# Side-chain replacements in a minibinder against a putative phage metallopeptidase

The target is a bacterial putative phage metallopeptidase domain-containing protein.

Target sequence: MKDNDFLKPGDTVSHSDKQLMESPEVEEIARQIIERESLEFGPAEIGYFLVYPNLSKYKAAKCVKASREVKYYSGNDYLIEISGEMWDMLDQKTREMVVFNQLLHVDPVYKAKNQEWKMKVRRPDFADYYEINDKYGNEWYKTVQATVSSLYDLDPKRESKVSL

Starting binder, the first reference: SEEAREILELGKELAERNKEEPSEEVAFALFIASHSLIEIIGGDERYEEAIYLYMEAESDEEYEEAFDQIIEVVEDYLNQ

The predicted pose of the binder on its target:
Amino acid sequence: MKDNDFLKPGDTVSHSDKQLMESPEVEEIARQIIERESLEFGPAEIGYFLVYPNLSKYKAAKCVKASREVKYYSGNDYLIEISGEMWDMLDQKTREMVVFNQLLHVDPVYKAKNQEWKMKVRRPDFADYYEINDKYGNEWYKTVQATVSSLYDLDPKRESKVSL
Amino acid sequence: SEEAREILELGKELAERNKEEPSEEVAFALFIASHSLIEIIGGDERYEEAIYLYMEAESDEEYEEAFDQIIEVVEDYLNQ
Repeated sequence: MKDNDFLKPGDTVSHSDKQLMESPEVEEIARQIIERESLEFGPAEIGYFLVYPNLSKYKAAKCVKASREVKYYSGNDYLIEISGEMWDMLDQKTREMVVFNQLLHVDPVYKAKNQEWKMKVRRPDFADYYEINDKYGNEWYKTVQATVSSLYDLDPKRESKVSL
Repeated sequence: SEEAREILELGKELAERNKEEPSEEVAFALFIASHSLIEIIGGDERYEEAIYLYMEAESDEEYEEAFDQIIEVVEDYLNQ
């Protein structure tokens, strides 16, 4: 559509109810993990976001390669997005686990033959997932119970059963 | 252990709820719980495959398959 004769002054275009918000808090946790674990991302720039109320019906967090337009306007090569209301309820250890999980998807590869960086997203393998659990799962029973109890208290189906 | 059984039962319930009526809250709970489930039944190839499929799923079909596999393996362990 070359021109949009249907949009008048004051019109709006409907968008998703989800709100993407830059998070200095997620960024700071990521910086600490990158330093502590000596993660090497070359020249890659990563944007860190919370999605409110939450990311999606199945996915708690994701790491994606930025589109060329997002790279142009933001300078970021990767975007890490985390469900915001759930993030707000997590303790620090679990927050670090989630961020470390997402950082392991960041895979900038230097192509020496072409003298260029290629920004790839990798899927962690089982060794990576066992490493995450070893680093952050030592008190996993307590963390899981506390997290799930908080989420069940917010679950309308659970609350309606209790309110009878 | 009794704690392990509680987490297995919860993991099954969360996977069943996600399959039956997806919600963002239950999805996050299952994501967190899946790391704890690795400690309990890690080394079982069926569970490792189920968890990998769940963690890296991109489509509704992949998620539903992962939930089915998680439920099957967890039920196996609960019935031991």

Nothing here is measured in a laboratory: all structures and outcomes are computational predictions.

## p.Glu3Tyr and p.Ile40Ser

The variant combining p.Glu3Tyr in helix 1 with p.Ile40Ser in helix 2 ranks far worse. In the reference, binder Glu3 rests against target Tyr141, which binder Ile40 only grazes. The variant cannot be placed reliably on the target, and the two effects cannot be separated.

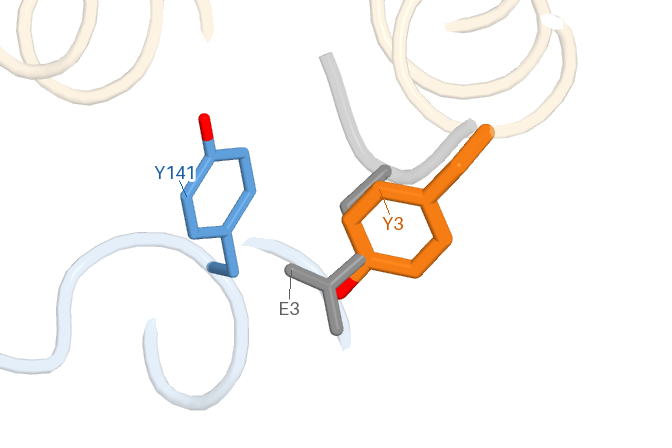
p.Glu3Tyr is overlaid on the reference pose, with the old side chain gray, the new one orange and target Tyr141 blue. Dashes in these pictures mark polar contacts in a single prediction; some don't hold up in repeat predictions, and the text doesn't count them.

## p.Glu56Leu and p.Asp60Leu

With p.Glu56Leu in helix 3 and p.Asp60Leu in helix 4, predicted affinity decreases sharply. Binder Glu56 hydrogen-bonds to target His105 and Tyr129, while binder Asp60 forms a salt bridge with target Lys57. Leucine can do neither, a plausible explanation, although the new contacts are uncertain.

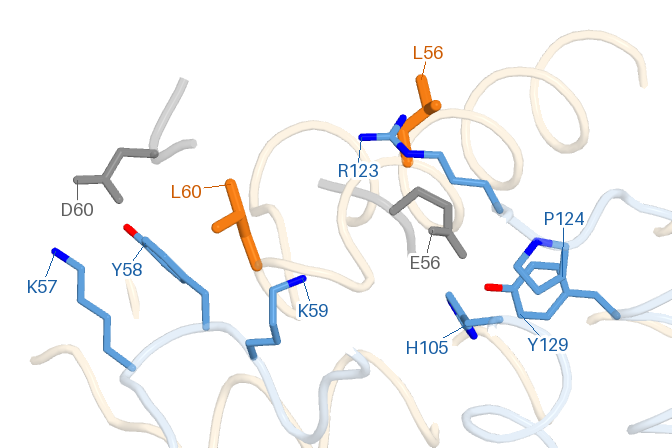
p.Glu56Leu and p.Asp60Leu are overlaid on the reference pose near target Lys57, His105 and Tyr129.

## p.Ala4Leu and p.Tyr63Met

Together, p.Ala4Leu in helix 1 and p.Tyr63Met in helix 4 rank worse. Binder Ala4 scarcely reaches target Tyr141, whereas binder Tyr63 lies against target Tyr58 and hydrogen-bonds to target Lys59. No dependable pose emerges. Losing the ring and hydroxyl may matter, but so may the added leucine.

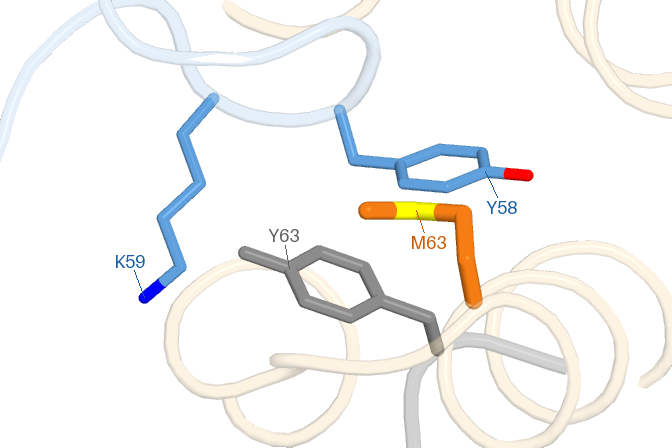
p.Tyr63Met is shown beside target Tyr58 and Lys59.

## p.Asp60Met

On its own, p.Asp60Met greatly decreases predicted affinity. The binder's aspartate pairs with target Lys57 and touches target Tyr58. The variant's placement is uncertain, but methionine is uncharged, which suggests that the salt bridge is important.

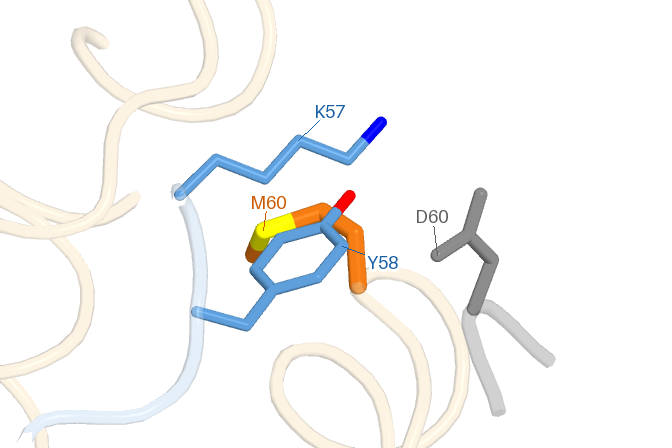
p.Asp60Met is superimposed on the reference pose beside target Lys57 and Tyr58.

## p.Glu25Met

The helix 2 replacement p.Glu25Met leaves predicted affinity essentially unchanged. Binder Glu25 touches target Met86 and Leu151, close to the like-charged target Glu85. Methionine removes that repulsion and also reaches target Met89 and Leu154. Losses elsewhere, including the salt bridge from binder Glu24 to target Lys18, may offset these gains. The reference keeps glutamate.

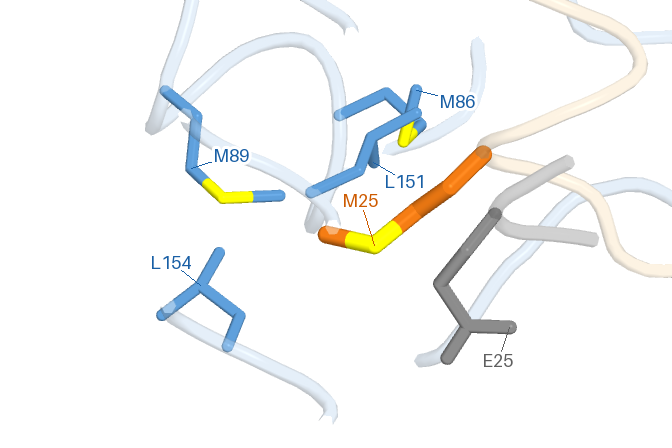
p.Glu25Met appears among target Met86, Met89, Leu151 and Leu154.

## p.Ile32Val

The variant carrying p.Ile32Val in helix 2 ranks far worse. Binder Ile32 nestles against target Thr94 and Met97. Valine is one carbon smaller and may underfill this site, though there is no trustworthy pose to confirm it.

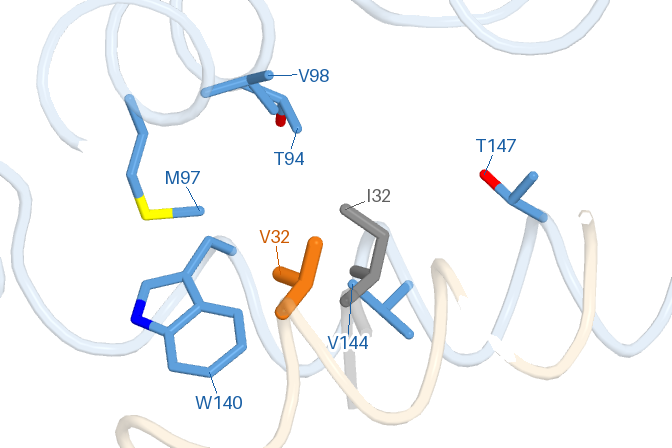
p.Ile32Val is shown with target Thr94, Met97, Trp140 and Val144.

## p.Ile32Arg and p.Asp60Leu

Predicted affinity decreases steeply when p.Ile32Arg accompanies p.Asp60Leu. Arginine brings charge to the largely nonpolar surface around target Met97, and leucine cannot pair with target Lys57. Either could explain why the model finds no convincing arrangement.

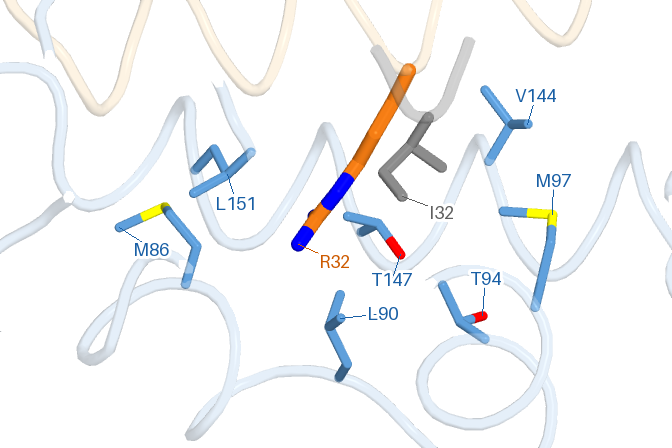
p.Ile32Arg is overlaid on the reference pose near target Leu90, Thr94 and Met97.

## p.Glu24Gly

With p.Glu24Gly in helix 2, the binder ranks about the same. Its glutamate forms a salt bridge with target Lys18 and touches target Asn54 and Ser56. Glycine exchanges these for a hydrogen bond between its backbone and that of target Lys57. The glutamate side chain thus seems dispensable, but the replacement is not retained.

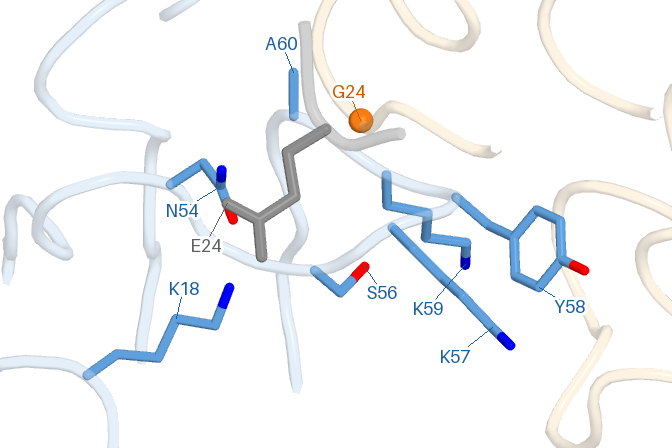
p.Glu24Gly appears with target Lys18, Asn54, Ser56 and Lys57.

## p.Glu21Lys

The charge reversal p.Glu21Lys, in the loop before helix 2, decreases predicted affinity. Binder Glu21 has no consistent target partner and the variant's pose is uncertain, so contacts do not explain the result.

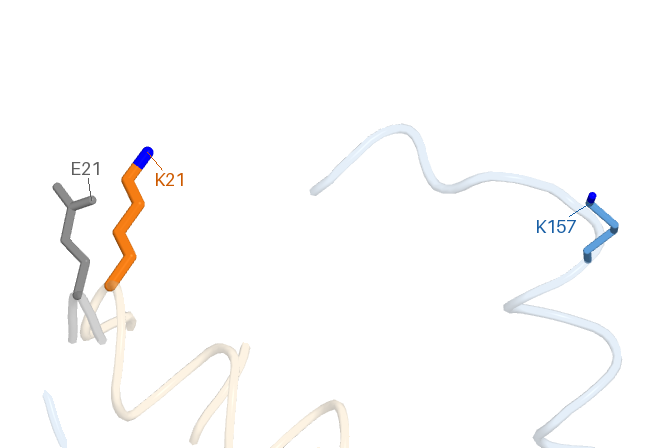
p.Glu21Lys is shown with target Lys157.

## p.Tyr63Trp

Introducing p.Tyr63Trp makes the binder rank far worse. Tryptophan remains aromatic, but it is bulkier and lacks tyrosine's hydroxyl. It may fit poorly against target Tyr58 or lose the hydrogen bond to target Lys59; its own contacts cannot be assigned reliably.

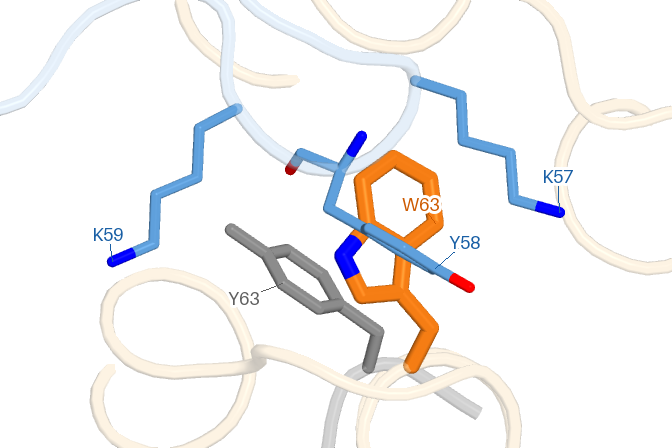
p.Tyr63Trp appears beside target Lys57, Tyr58 and Lys59.

## p.Ile32Met

Predicted affinity increases with p.Ile32Met. Methionine preserves isoleucine's contacts with target Thr94 and Met97 and extends to target Trp140 and Val144. A longer, flexible, nonpolar chain appears to suit this site, consistent with the results for shorter valine and the arginine-containing pair. This variant becomes the reference.

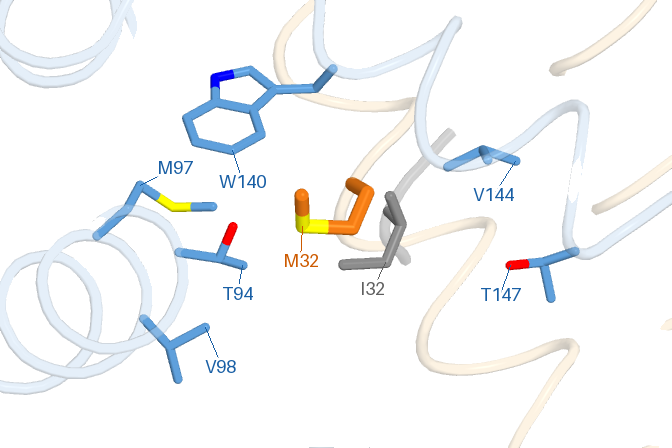
p.Ile32Met is shown among target Thr94, Met97, Trp140 and Val144.

## p.His35Met and p.Glu48Gln

Adding p.His35Met in helix 2 and p.Glu48Gln in helix 3 gives a variant that ranks better. Binder Met35 loses histidine's contact with target Met97 but keeps those with target Tyr129, Ile132 and Trp140, plus a hydrogen bond from its backbone to target Asn133. Binder Gln48, like glutamate, lies against target Phe126.

Methionine may better match its hydrophobic surroundings, and a neutral amide may be easier than a carboxylate to shield from water beside a ring. Neither is tested alone, and both enter the reference.

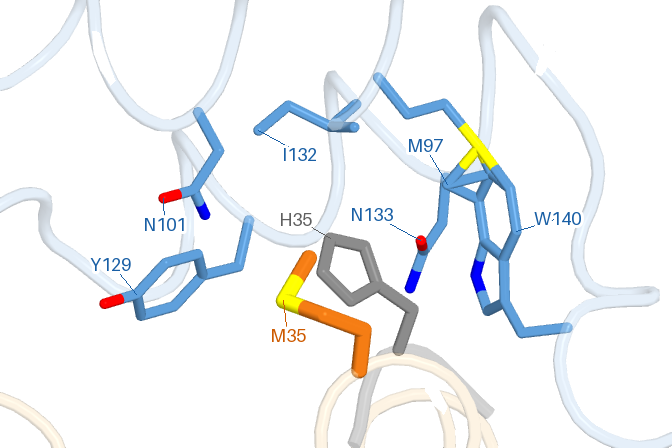
p.His35Met appears with target Met97, Tyr129, Ile132, Asn133 and Trp140.

## p.Glu3Val and p.Arg17Ile

The helix 1 pair p.Glu3Val and p.Arg17Ile strongly decreases predicted affinity. In the current reference, binder Glu3 hydrogen-bonds to target Tyr141, which a valine side chain cannot do. Binder Arg17 sits near target Arg158, but any relief of that repulsion is evidently outweighed. With no reliable pose, the cause remains unresolved.

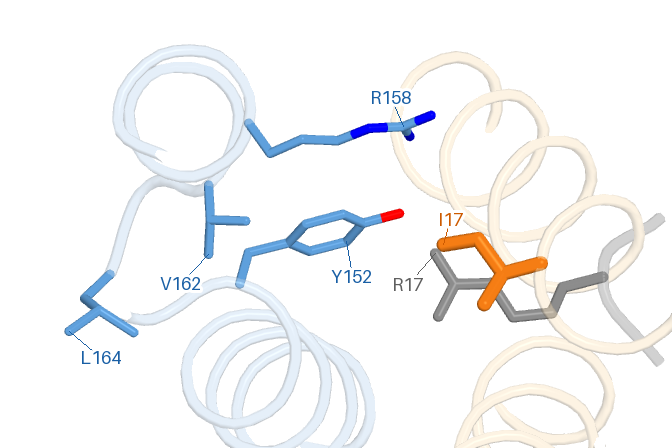
p.Arg17Ile is shown with target Tyr152 and Arg158.

## p.Glu24Ser and p.Tyr47Phe

The variant with p.Glu24Ser in helix 2 and p.Tyr47Phe in helix 3 ranks better. Binder Ser24 gives up the salt bridge to target Lys18, still touches target Asn54, and hydrogen-bonds to the backbone of target Ser56. A small polar residue may suit this target loop.

Binder position 47 makes no persistent target contact before or after, although an indirect contribution is possible. Elsewhere, binder Tyr52 gains contact with target Asp125, and binder Met32 loses target Thr94. Both replacements join the reference.

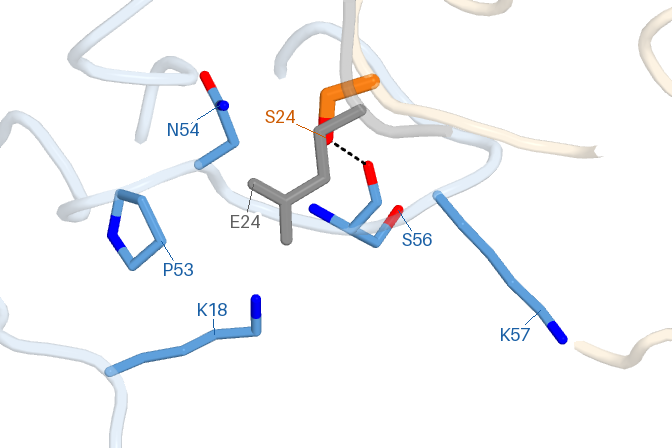
p.Glu24Ser appears beside target Lys18, Asn54 and Ser56.

## p.Tyr52Asp

A large decrease in predicted affinity follows p.Tyr52Asp in helix 3. The binder's tyrosine spans target Arg123, Asp125 and Phe126, whereas aspartate reaches only the arginine, forming a salt bridge. The new charge pair apparently cannot substitute for broad aromatic packing. Binder Glu3 also loses its hydrogen bond to target Tyr141.

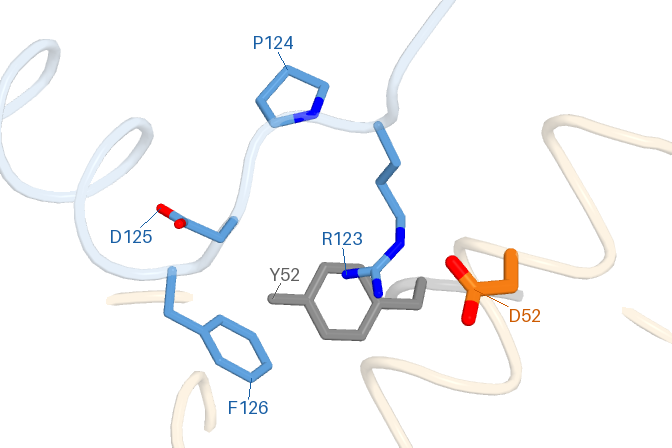
p.Tyr52Asp is shown with target Arg123, Pro124, Asp125 and Phe126.

## p.Ser36Phe and p.Tyr63Gln

Combined, p.Ser36Phe in helix 2 and p.Tyr63Gln in helix 4 rank far worse. Binder Ser36 hydrogen-bonds to the target backbone at Asn138, Trp140 and Tyr141; phenylalanine offers only packing, against target Trp140, Tyr141 and Val144. Binder Gln63 still touches target Tyr58 but lacks the hydrogen bond to target Lys59. Lost polar contacts at either site could be responsible.

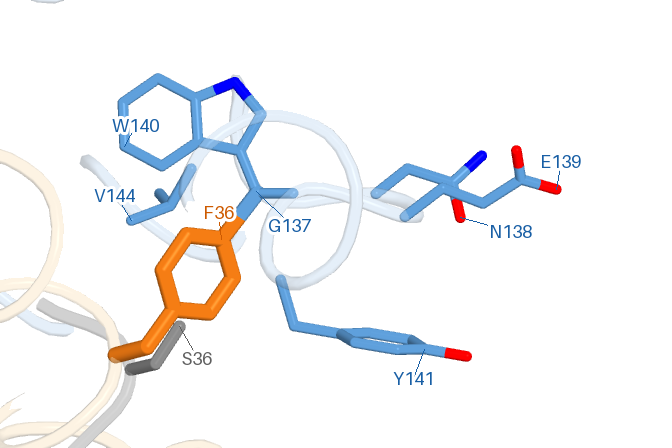
p.Ser36Phe appears with target Asn138, Trp140, Tyr141 and Val144.

## The final design

The best design carries p.Glu24Ser, p.Ile32Met, p.His35Met, p.Tyr47Phe and p.Glu48Gln. It ranks far better than the start, and its interface is modelled with confidence.

Final sequence: SEEAREILELGKELAERNKEEPSSEVAFALFMASMSLIEIIGGDERFQEAIYLYMEAESDEEYEEAFDQIIEVVEDYLNQ

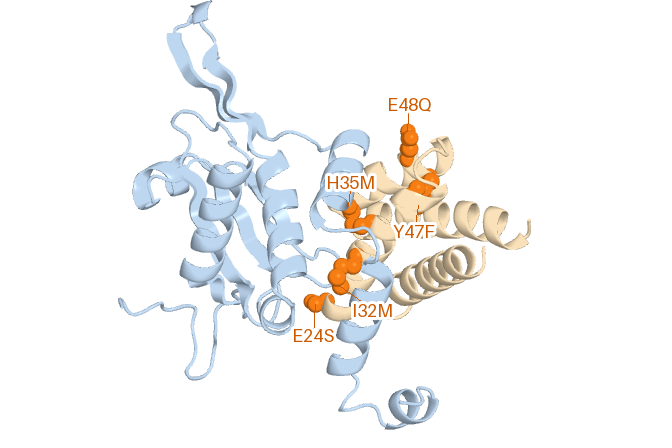
The final complex shows the target in pale blue and the binder in pale orange, with side chains that differ from the start as orange spheres.

## What the target favors

The predictions favor a nonpolar face on binder helix 2. Binder Phe28 and Phe31 cover target Met86, Leu90, Met97 and Val98. Binder Met32 finishes against target Thr143 and Val144, and binder Met35 against target Tyr129, Ile132 and Trp140. Of the retained replacements, only p.Ile32Met shows its benefit in isolation.

Around this face, the favored binder has small hydrogen-bonding residues, Ser24 and Ser36, next to the target backbone. Its aromatic Tyr52 and neutral Gln48 meet target Phe126, while its acidic Asp60 and hydroxyl-bearing Tyr63 hold the target loop from Lys57 to Lys59.

The predictions disfavor shortening binder residue 32, making residue 60 nonpolar, reversing the charge at residue 21, and the tested substitutes for binder Tyr52 and Tyr63. Paired replacements suggest, less certainly, keeping binder Glu3 and Glu56 and avoiding charge at position 32 or bulk at position 36. Added hydrophobicity appears most useful where it fills a nonpolar site and leaves the key polar contacts intact.